Here is the target, an enzyme from bacteria, holo-[acyl-carrier-protein] synthase: MLGIDMVNVERIELAIKRRERFLYRVFSPEEIEEVKNRKKFYEALAGKFACKEAVIKALGGGLSPKDISVMHREDGSPYIILSDRARKKFESFMVNSIVVSISHDGGFAIAVAMLEKEVI
And here is the starting binder, a nanobody of 126 residues: QVQLQESGGGLVQAGGSLRLSCAASGSTSSIIYMGWYRQAPGKEREFVAGISSGGITGYADSVKGRFTISRDNAKNTVYLQMNSLKPEDTAVYYCAVAIYLVAGGGWSDPRQYQYWGQGTQVTVSS

Modelled complex:
């Protein structure tokens, strides 16, 4: 129901530079395309990675980073694309939304994810 | 890509019933939510009812107990059974589909939905 993850940006950078396949195993083509020209490319990827891990923890684990794609709307707000596996896990909870928050500071990215029932 | 076609709108007396249908076609396997919104003249579009691919339903308070949403997964069609209709239910009713989740919003947030139908008019006379 609740997940948190903190990621060292340098470790993400080193993992990708050491083995380029890490990038393509963790991130979707759409995620990479969104940030490929960003000045802070590795910081942006670290934020997405932290968010993926936070969402996976909130869903109870048993998913891989590619099951969760983290994208941004034009206004900068994040949105989440779920694989079929992740969607089925989400549907197994008695909830109807995912709330996420991502922050960066001091060479780290942190993300929080929470499943909640929206009250109408 | 998802294409949506609504049907079933019309003119009905207060206290009457209508059944709306929304057929989804195209890339429908990724649908997370299907729902109904409505917009009366001069007002903002508002949530009416939603259904998840797993069958969880939700309703706006103004329609609870009178409206029922249901889904036929084989036909990728969502239905809205509207009973005990009131003049204030008069609006254009829109079908909406979400294939991904916008963080920080629920299914009652119109930004949650990526595809919208053209709308069907429901008019309830007193």

Both chains are numbered sequentially as shown, so the nanobody numbers do not follow an antibody scheme. The enzyme attaches the phosphopantetheine arm that acyl carrier protein needs to work. Everything I describe, shapes and rankings alike, came out of a structure prediction model, and no experiment has tested any of it.

The site combined two kinds of surface. Target strands offered Arg73, Pro78 to Leu82, and Asn96 to Val100, many of them greasy. Around them lay a helix with Arg87, Phe90 and Glu91, and loops carrying Met94, Val95, Glu118 and Ile120.

The starting nanobody met this mostly with its third loop, CDR3. The backbones of Leu101, Ala103 and Gly104 hydrogen-bonded to the backbones of target Ile80, Pro78 and Ile98, much like an added strand. The Leu101 side chain sat among target Leu82, Phe90 and Ile98. From CDR1, the Tyr33 side chain hydrogen-bonded to the backbone of Asn96, and from CDR2, Ser53 hydrogen-bonded to Glu91.

## Design 1: Ile31Leu and Tyr100Lys

This design put two substitutions into the starting nanobody, Ile31Leu in CDR1 and Tyr100Lys in CDR3. It was predicted to bind more weakly, so the start remained the current lead. Tyr100 had rested on target Tyr79 and Ile81, while Ile31 only grazed Arg87. The model did not place either new side chain with confidence. Lysine probably suited the greasy, aromatic patch poorly because it carries a charge.

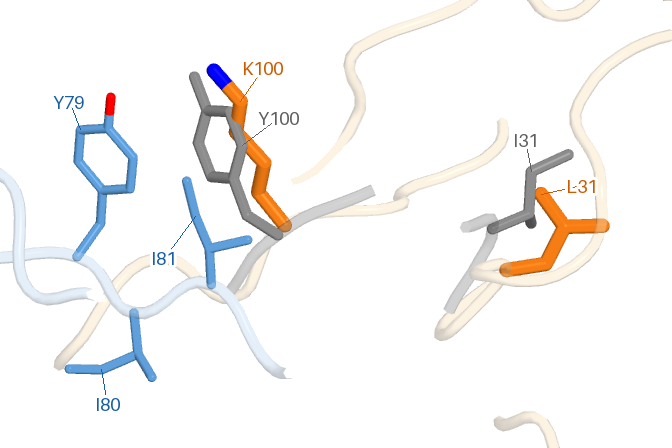
Ile31Leu and Tyr100Lys, with old side chains in gray, new ones in orange, and target Tyr79, Ile80 and Ile81 in blue. The close-ups each come from a single predicted structure, whose polar contacts are dashed; the text goes by what most predictions agree on, which may be fewer bonds.

## Design 2: Tyr100Trp and Ala103Gly

Next, Tyr100Trp was paired with Ala103Gly, two positions along the same loop. The pair scored below the current lead and was dropped. In the lead, Ala103 touched target Pro78 and Val100 as well as pairing through its backbone with Pro78. Glycine has no side chain to make those touches, which may have cost something, but the new contacts were not resolved and the tryptophan could equally be to blame.

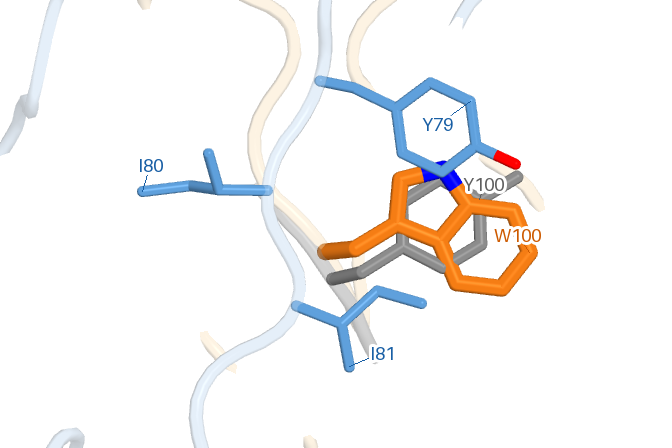
Tyr100Trp near target Tyr79, Ile80 and Ile81.

## Design 3: Tyr100Lys and Gly104Ala

Here Tyr100Lys returned, this time alongside Gly104Ala. The prediction was weaker binding than the current lead, and neither substitution was kept. Gly104 had paired backbone to backbone with target Ile98. Alanine adds only a methyl group, though even that may have been unwelcome where two backbones ran so close. The model left both new residues without a dependable position, so the two effects could not be separated.

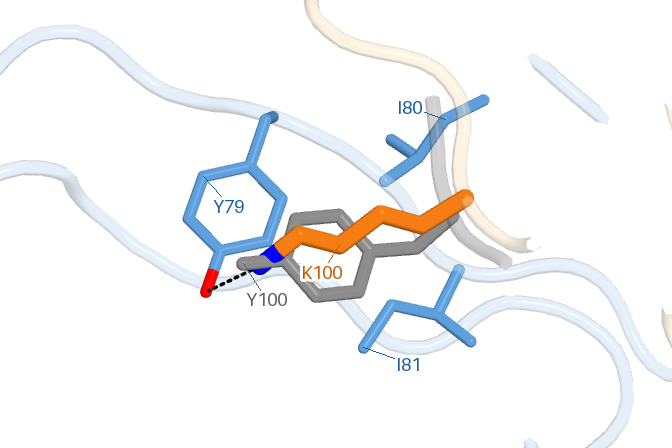
Tyr100Lys near target Tyr79, Ile80 and Ile81.

## Design 4: Leu101Trp and Gly106Gln

This design changed Leu101, in the middle of the CDR3 contact, to tryptophan, and Gly106 to glutamine. It scored below the current lead, which stood unchanged. Leu101 had been surrounded by target Leu82, Phe90 and Ile98, and Gly106 had only slight contact with Asn96, Ser97 and Glu118. Tryptophan is greasy enough for that setting but much larger than leucine, so crowding is a plausible reason. With two substitutions and no trustworthy placement, it stays a guess.

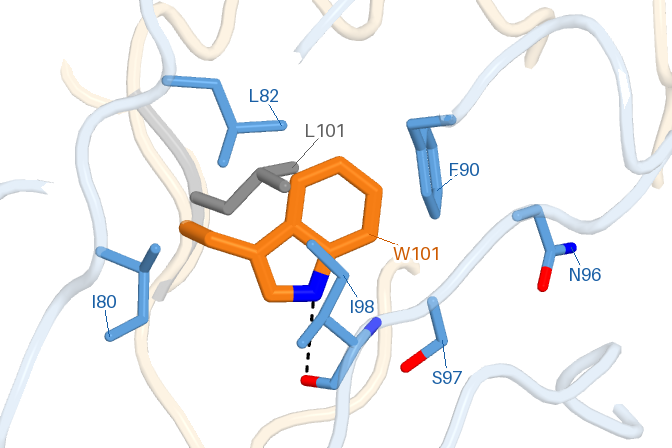
Leu101Trp near target Ile80, Leu82, Phe90, Asn96, Ser97 and Ile98.

## Design 5: Leu101Asn

Now a single substitution, Leu101Asn. It was predicted to bind more weakly than the current lead, and leucine stayed. Because nothing else changed, this result belongs to position 101 alone. Asparagine is close to leucine in size but polar, and it likely gave up the greasy contact with Leu82, Phe90 and Ile98 without a clear replacement; the model showed none it was sure of.

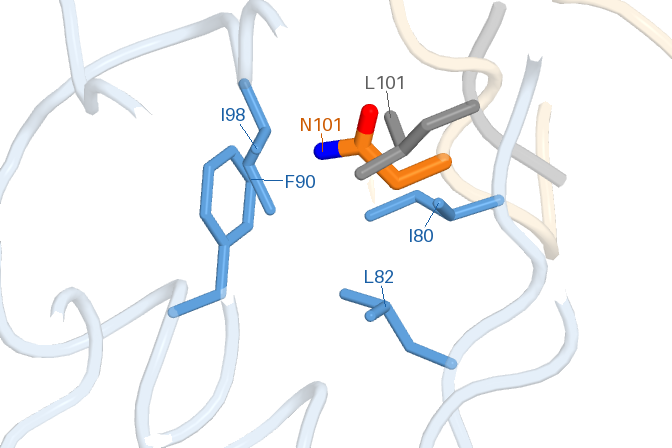
Leu101Asn near target Ile80, Leu82, Phe90 and Ile98.

## Design 6: Tyr33Arg and Tyr100Ile

Two tyrosines were replaced at once, Tyr33 in CDR1 by arginine and Tyr100 in CDR3 by isoleucine. The design scored below the current lead, so both tyrosines stayed. Tyr33 had supplied a side-chain hydrogen bond to the backbone of Asn96, and Tyr100 had covered Tyr79 and Ile81. Isoleucine keeps the greasy character of tyrosine but loses its ring and its polar hydroxyl, which may have mattered. The new contacts were uncertain, and so was each substitution's share.

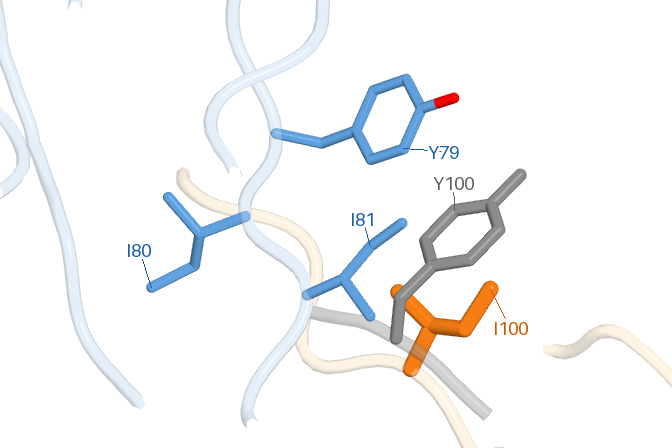
Tyr100Ile near target Tyr79, Ile80 and Ile81.

## Design 7: Gly58Leu and Trp107Leu

This design introduced two leucines, Gly58Leu in CDR2 and Trp107Leu in CDR3. It was predicted to bind much more tightly than the start, and with both substitutions it became the current lead. Gly58 had made no lasting contact, whereas Leu58 lay against target Glu118 and Ile120. Leu107 reproduced what Trp107 had done, touching Asn96 while its backbone hydrogen-bonded to Glu118. One bond disappeared, from the backbone of Arg111 to Arg73. The new greasy contact with Ile120 is a reasonable explanation, but the two leucines were never tested apart.

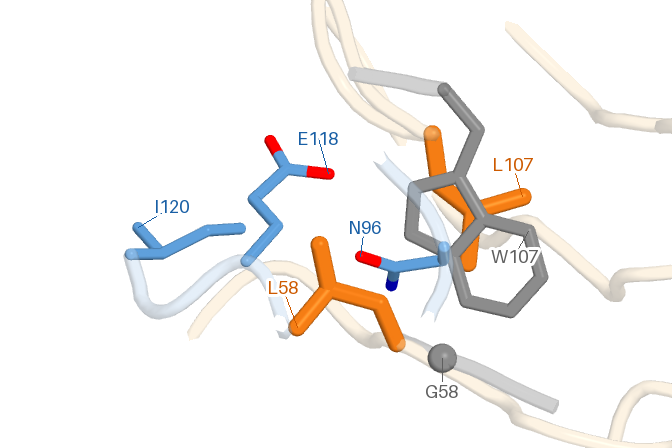
Gly58Leu and Trp107Leu near target Asn96, Glu118 and Ile120.

## Design 8: Gly105Leu

A single substitution followed, Gly105Leu in CDR3. It scored above the current lead and replaced it. The recorded contact at the position did not change: the backbone of residue 105 hydrogen-bonded to Ser97 before and after. Farther off, in CDR1, the backbone of Ser29 gained a hydrogen bond to Arg87, and Ile32 came to rest on that same arginine. Leucine gives a chain less freedom than glycine, so a steadier loop may be part of the answer, though the contacts do not show it directly.

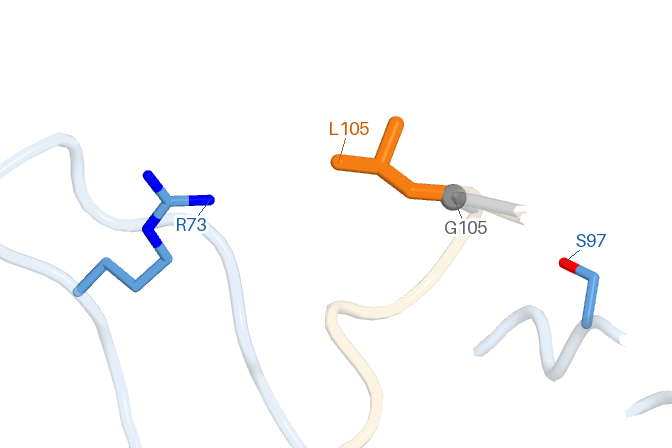
Gly105Leu near target Arg73 and Ser97.

## Design 9: Gly104Tyr and Leu107Arg

Gly104Tyr was combined with Leu107Arg, both in CDR3. This design was predicted to bind far more weakly, and the current lead kept its glycine and leucine. Gly104 still paired with the backbone of Ile98, and Leu107 still touched Asn96. A large tyrosine side chain probably had little room beside that pairing. Neither new residue was placed reliably, so the arginine may share the blame.

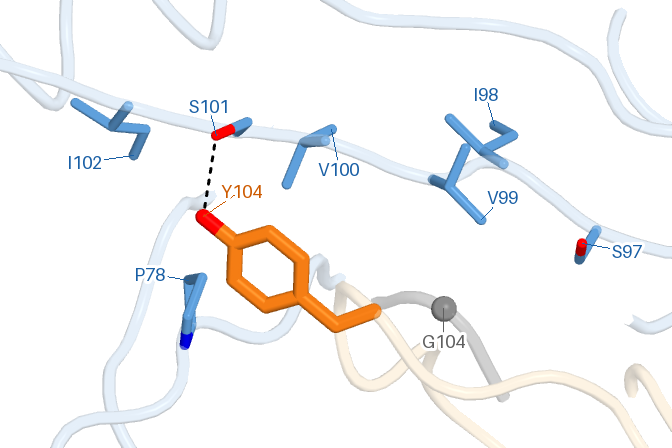
Gly104Tyr near target Pro78, Ser97, Ile98, Val99, Val100, Ser101 and Ile102.

## Design 10: Ser53Glu and Leu101Tyr

This design joined Ser53Glu in CDR2 to Leu101Tyr in CDR3. It was predicted to bind more tightly than the current lead, and both substitutions were carried forward. Ser53 had hydrogen-bonded to Glu91; Glu53 instead formed a salt bridge with Arg87, a natural match of opposite charges. Ser52 and the backbone of Gly54 took up hydrogen bonds to Glu91. Tyr101 kept the backbone pairing with Ile80 and the contacts with Leu82, Phe90 and Ile98, and added contact with Ile80 and Arg87. The CDR1 contacts with Arg87 from Ser29 and Ile32 were lost. The gain belongs to the pair.

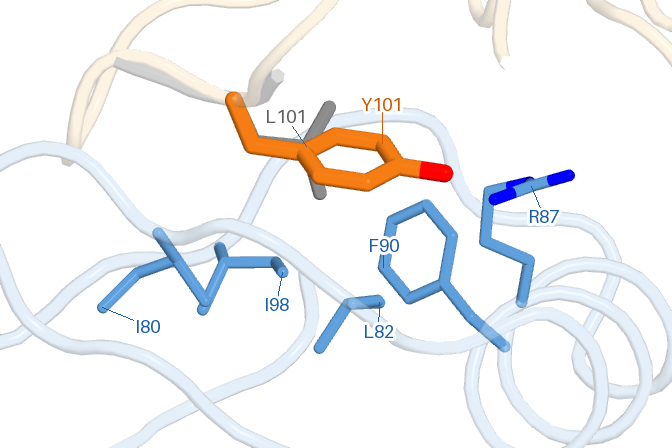
Leu101Tyr near target Ile80, Leu82, Arg87, Phe90 and Ile98.

## Design 11: Ile32Leu

Ile32Leu, in CDR1, was tried alone. It scored far below the current lead, and isoleucine stayed. On its own account the residue did well, since Leu32 rested on Arg87 where Ile32 had only brushed it. The losses were next door. Tyr101 let go of Leu82 and Arg87 and turned to Ser97 and the backbone of Ile98, while Tyr33 lost its contact with Asn96. Leucine matches isoleucine in size but not in shape, and that may have been enough to disturb its neighbors.

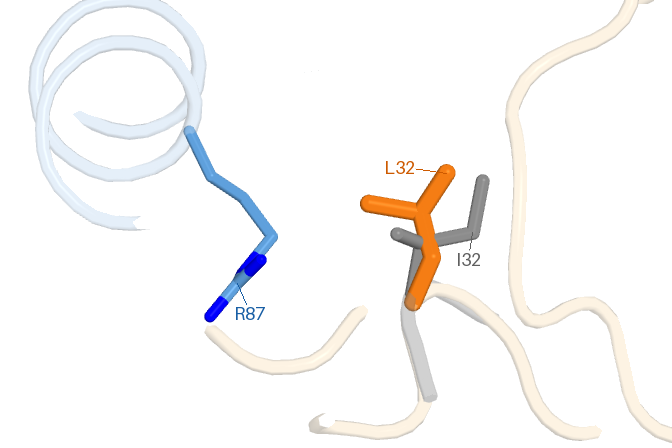
Ile32Leu near target Arg87.

## Design 12: Tyr100Ser and Tyr101Phe

Two neighboring tyrosines changed together, Tyr100Ser and Tyr101Phe. The design was predicted to bind far more weakly, and the current lead was untouched. Tyr100 had been resting on Tyr79, and Tyr101 had been in the thick of the greasy contact. Serine is too small to cover what a tyrosine ring covers, which likely hurt. The model gave no firm position for either replacement, so this design alone could not divide the loss.

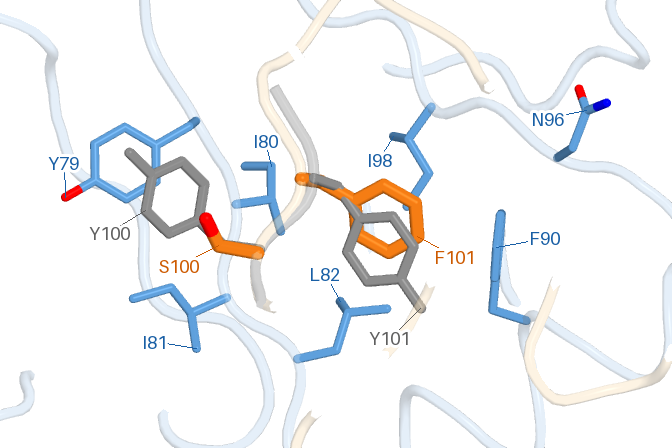
Tyr100Ser and Tyr101Phe near target Tyr79, Ile80, Ile81, Leu82, Phe90, Asn96 and Ile98.

## Design 13: Gly54Thr and Gly55Ile

Two CDR2 glycines were replaced, Gly54 by threonine and Gly55 by isoleucine. The design scored below the current lead, and both glycines remained. The contacts do not explain why. Thr54 hydrogen-bonded to Glu91 and lay against it, and Ile32 gained contact with Arg87. Ile55 found no lasting partner, but Gly55 had made only slight contact before.

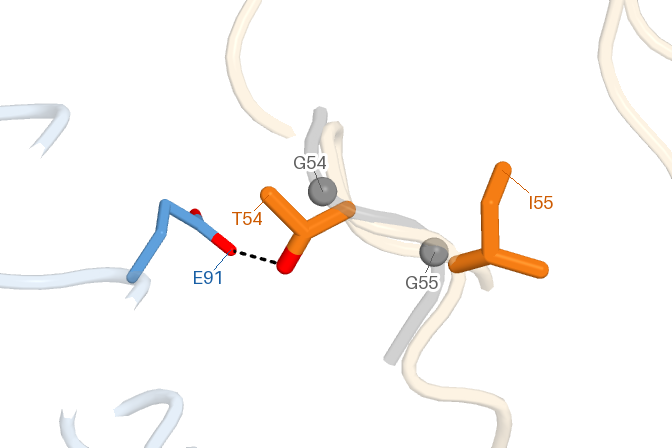
Gly54Thr and Gly55Ile near target Glu91.

## Design 14: Tyr101Asp and Gln112Tyr

Tyr101Asp was paired with Gln112Tyr, toward the far end of CDR3. It was predicted to bind far more weakly than the current lead and was set aside. Gln112 had no lasting contact to lose, while Tyr101 had five target neighbors. A small, charged aspartate was probably a poor substitute among Ile80, Leu82, Phe90 and Ile98, though the new contacts were unclear and Gln112Tyr came along with it.

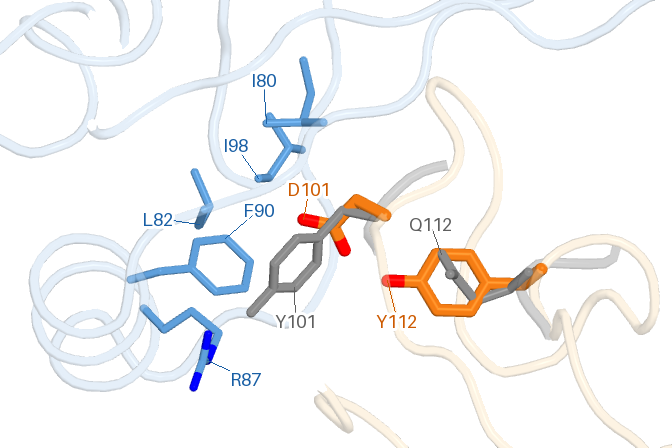
Tyr101Asp and Gln112Tyr, laid onto the earlier design's pose, near target Ile80, Leu82, Arg87, Phe90 and Ile98.

## Design 15: Tyr101Phe

Finally, Tyr101Phe was tested by itself. It scored below the current lead, so tyrosine stayed. Phe101 kept the backbone pairing with Ile80 and the contacts with Leu82, Phe90 and Ile98, but lost those with the Ile80 side and Arg87. Ser52 also lost its hydrogen bond to Glu91. The two residues differ only by a hydroxyl, so that polar group seems to have helped at the edge near Arg87.

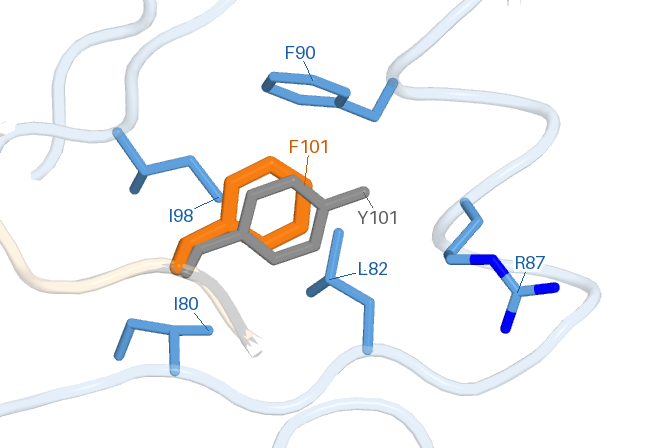
Tyr101Phe near target Ile80, Leu82, Arg87, Phe90 and Ile98.

## The best design

The best overall was the tenth design, carrying Ser53Glu, Gly58Leu, Leu101Tyr, Gly105Leu and Trp107Leu. It was predicted to bind much more tightly than the start, with a confidently modelled interface: QVQLQESGGGLVQAGGSLRLSCAASGSTSSIIYMGWYRQAPGKEREFVAGISEGGITLYADSVKGRFTISRDNAKNTVYLQMNSLKPEDTAVYYCAVAIYYVAGLGLSDPRQYQYWGQGTQVTVSS

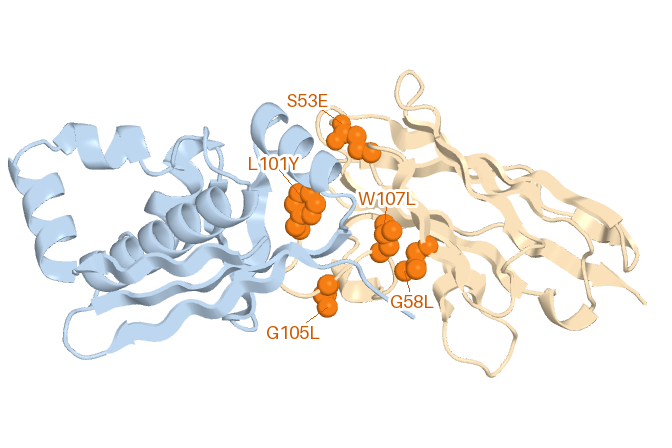
The whole final complex, with the target in pale blue, the binder in pale orange, and the side chains that differ from the start as orange spheres.

## What this target wants from a binder

The predictions favor a CDR3 that pairs with the target strands through residues 101, 103 and 104. Position 101 carries the most contact and wants a large, greasy side chain with a polar tip. Tyrosine did best there, phenylalanine alone fell short of it, and asparagine alone fell short of leucine. Tryptophan and aspartate also failed, but in company.

They favor keeping Tyr100, Tyr33, Ala103 and Gly104, with less certainty, because every replacement there came with another substitution. At position 105, leucine beat glycine on its own. At 58 and 107, leucines worked as a pair, with Leu58 reaching Ile120.

Around the helix, the predictions favor a negative charge at 53 to meet Arg87, and small CDR2 residues at 52 and 54 to meet Glu91. The credit for Glu53 is shared with Tyr101.

What to avoid is polar or charged side chains in the greasy center, bulk at Gly104, and casual changes beside a working contact. Ile32Leu improved its own contact and still cost the design heavily in the predictions.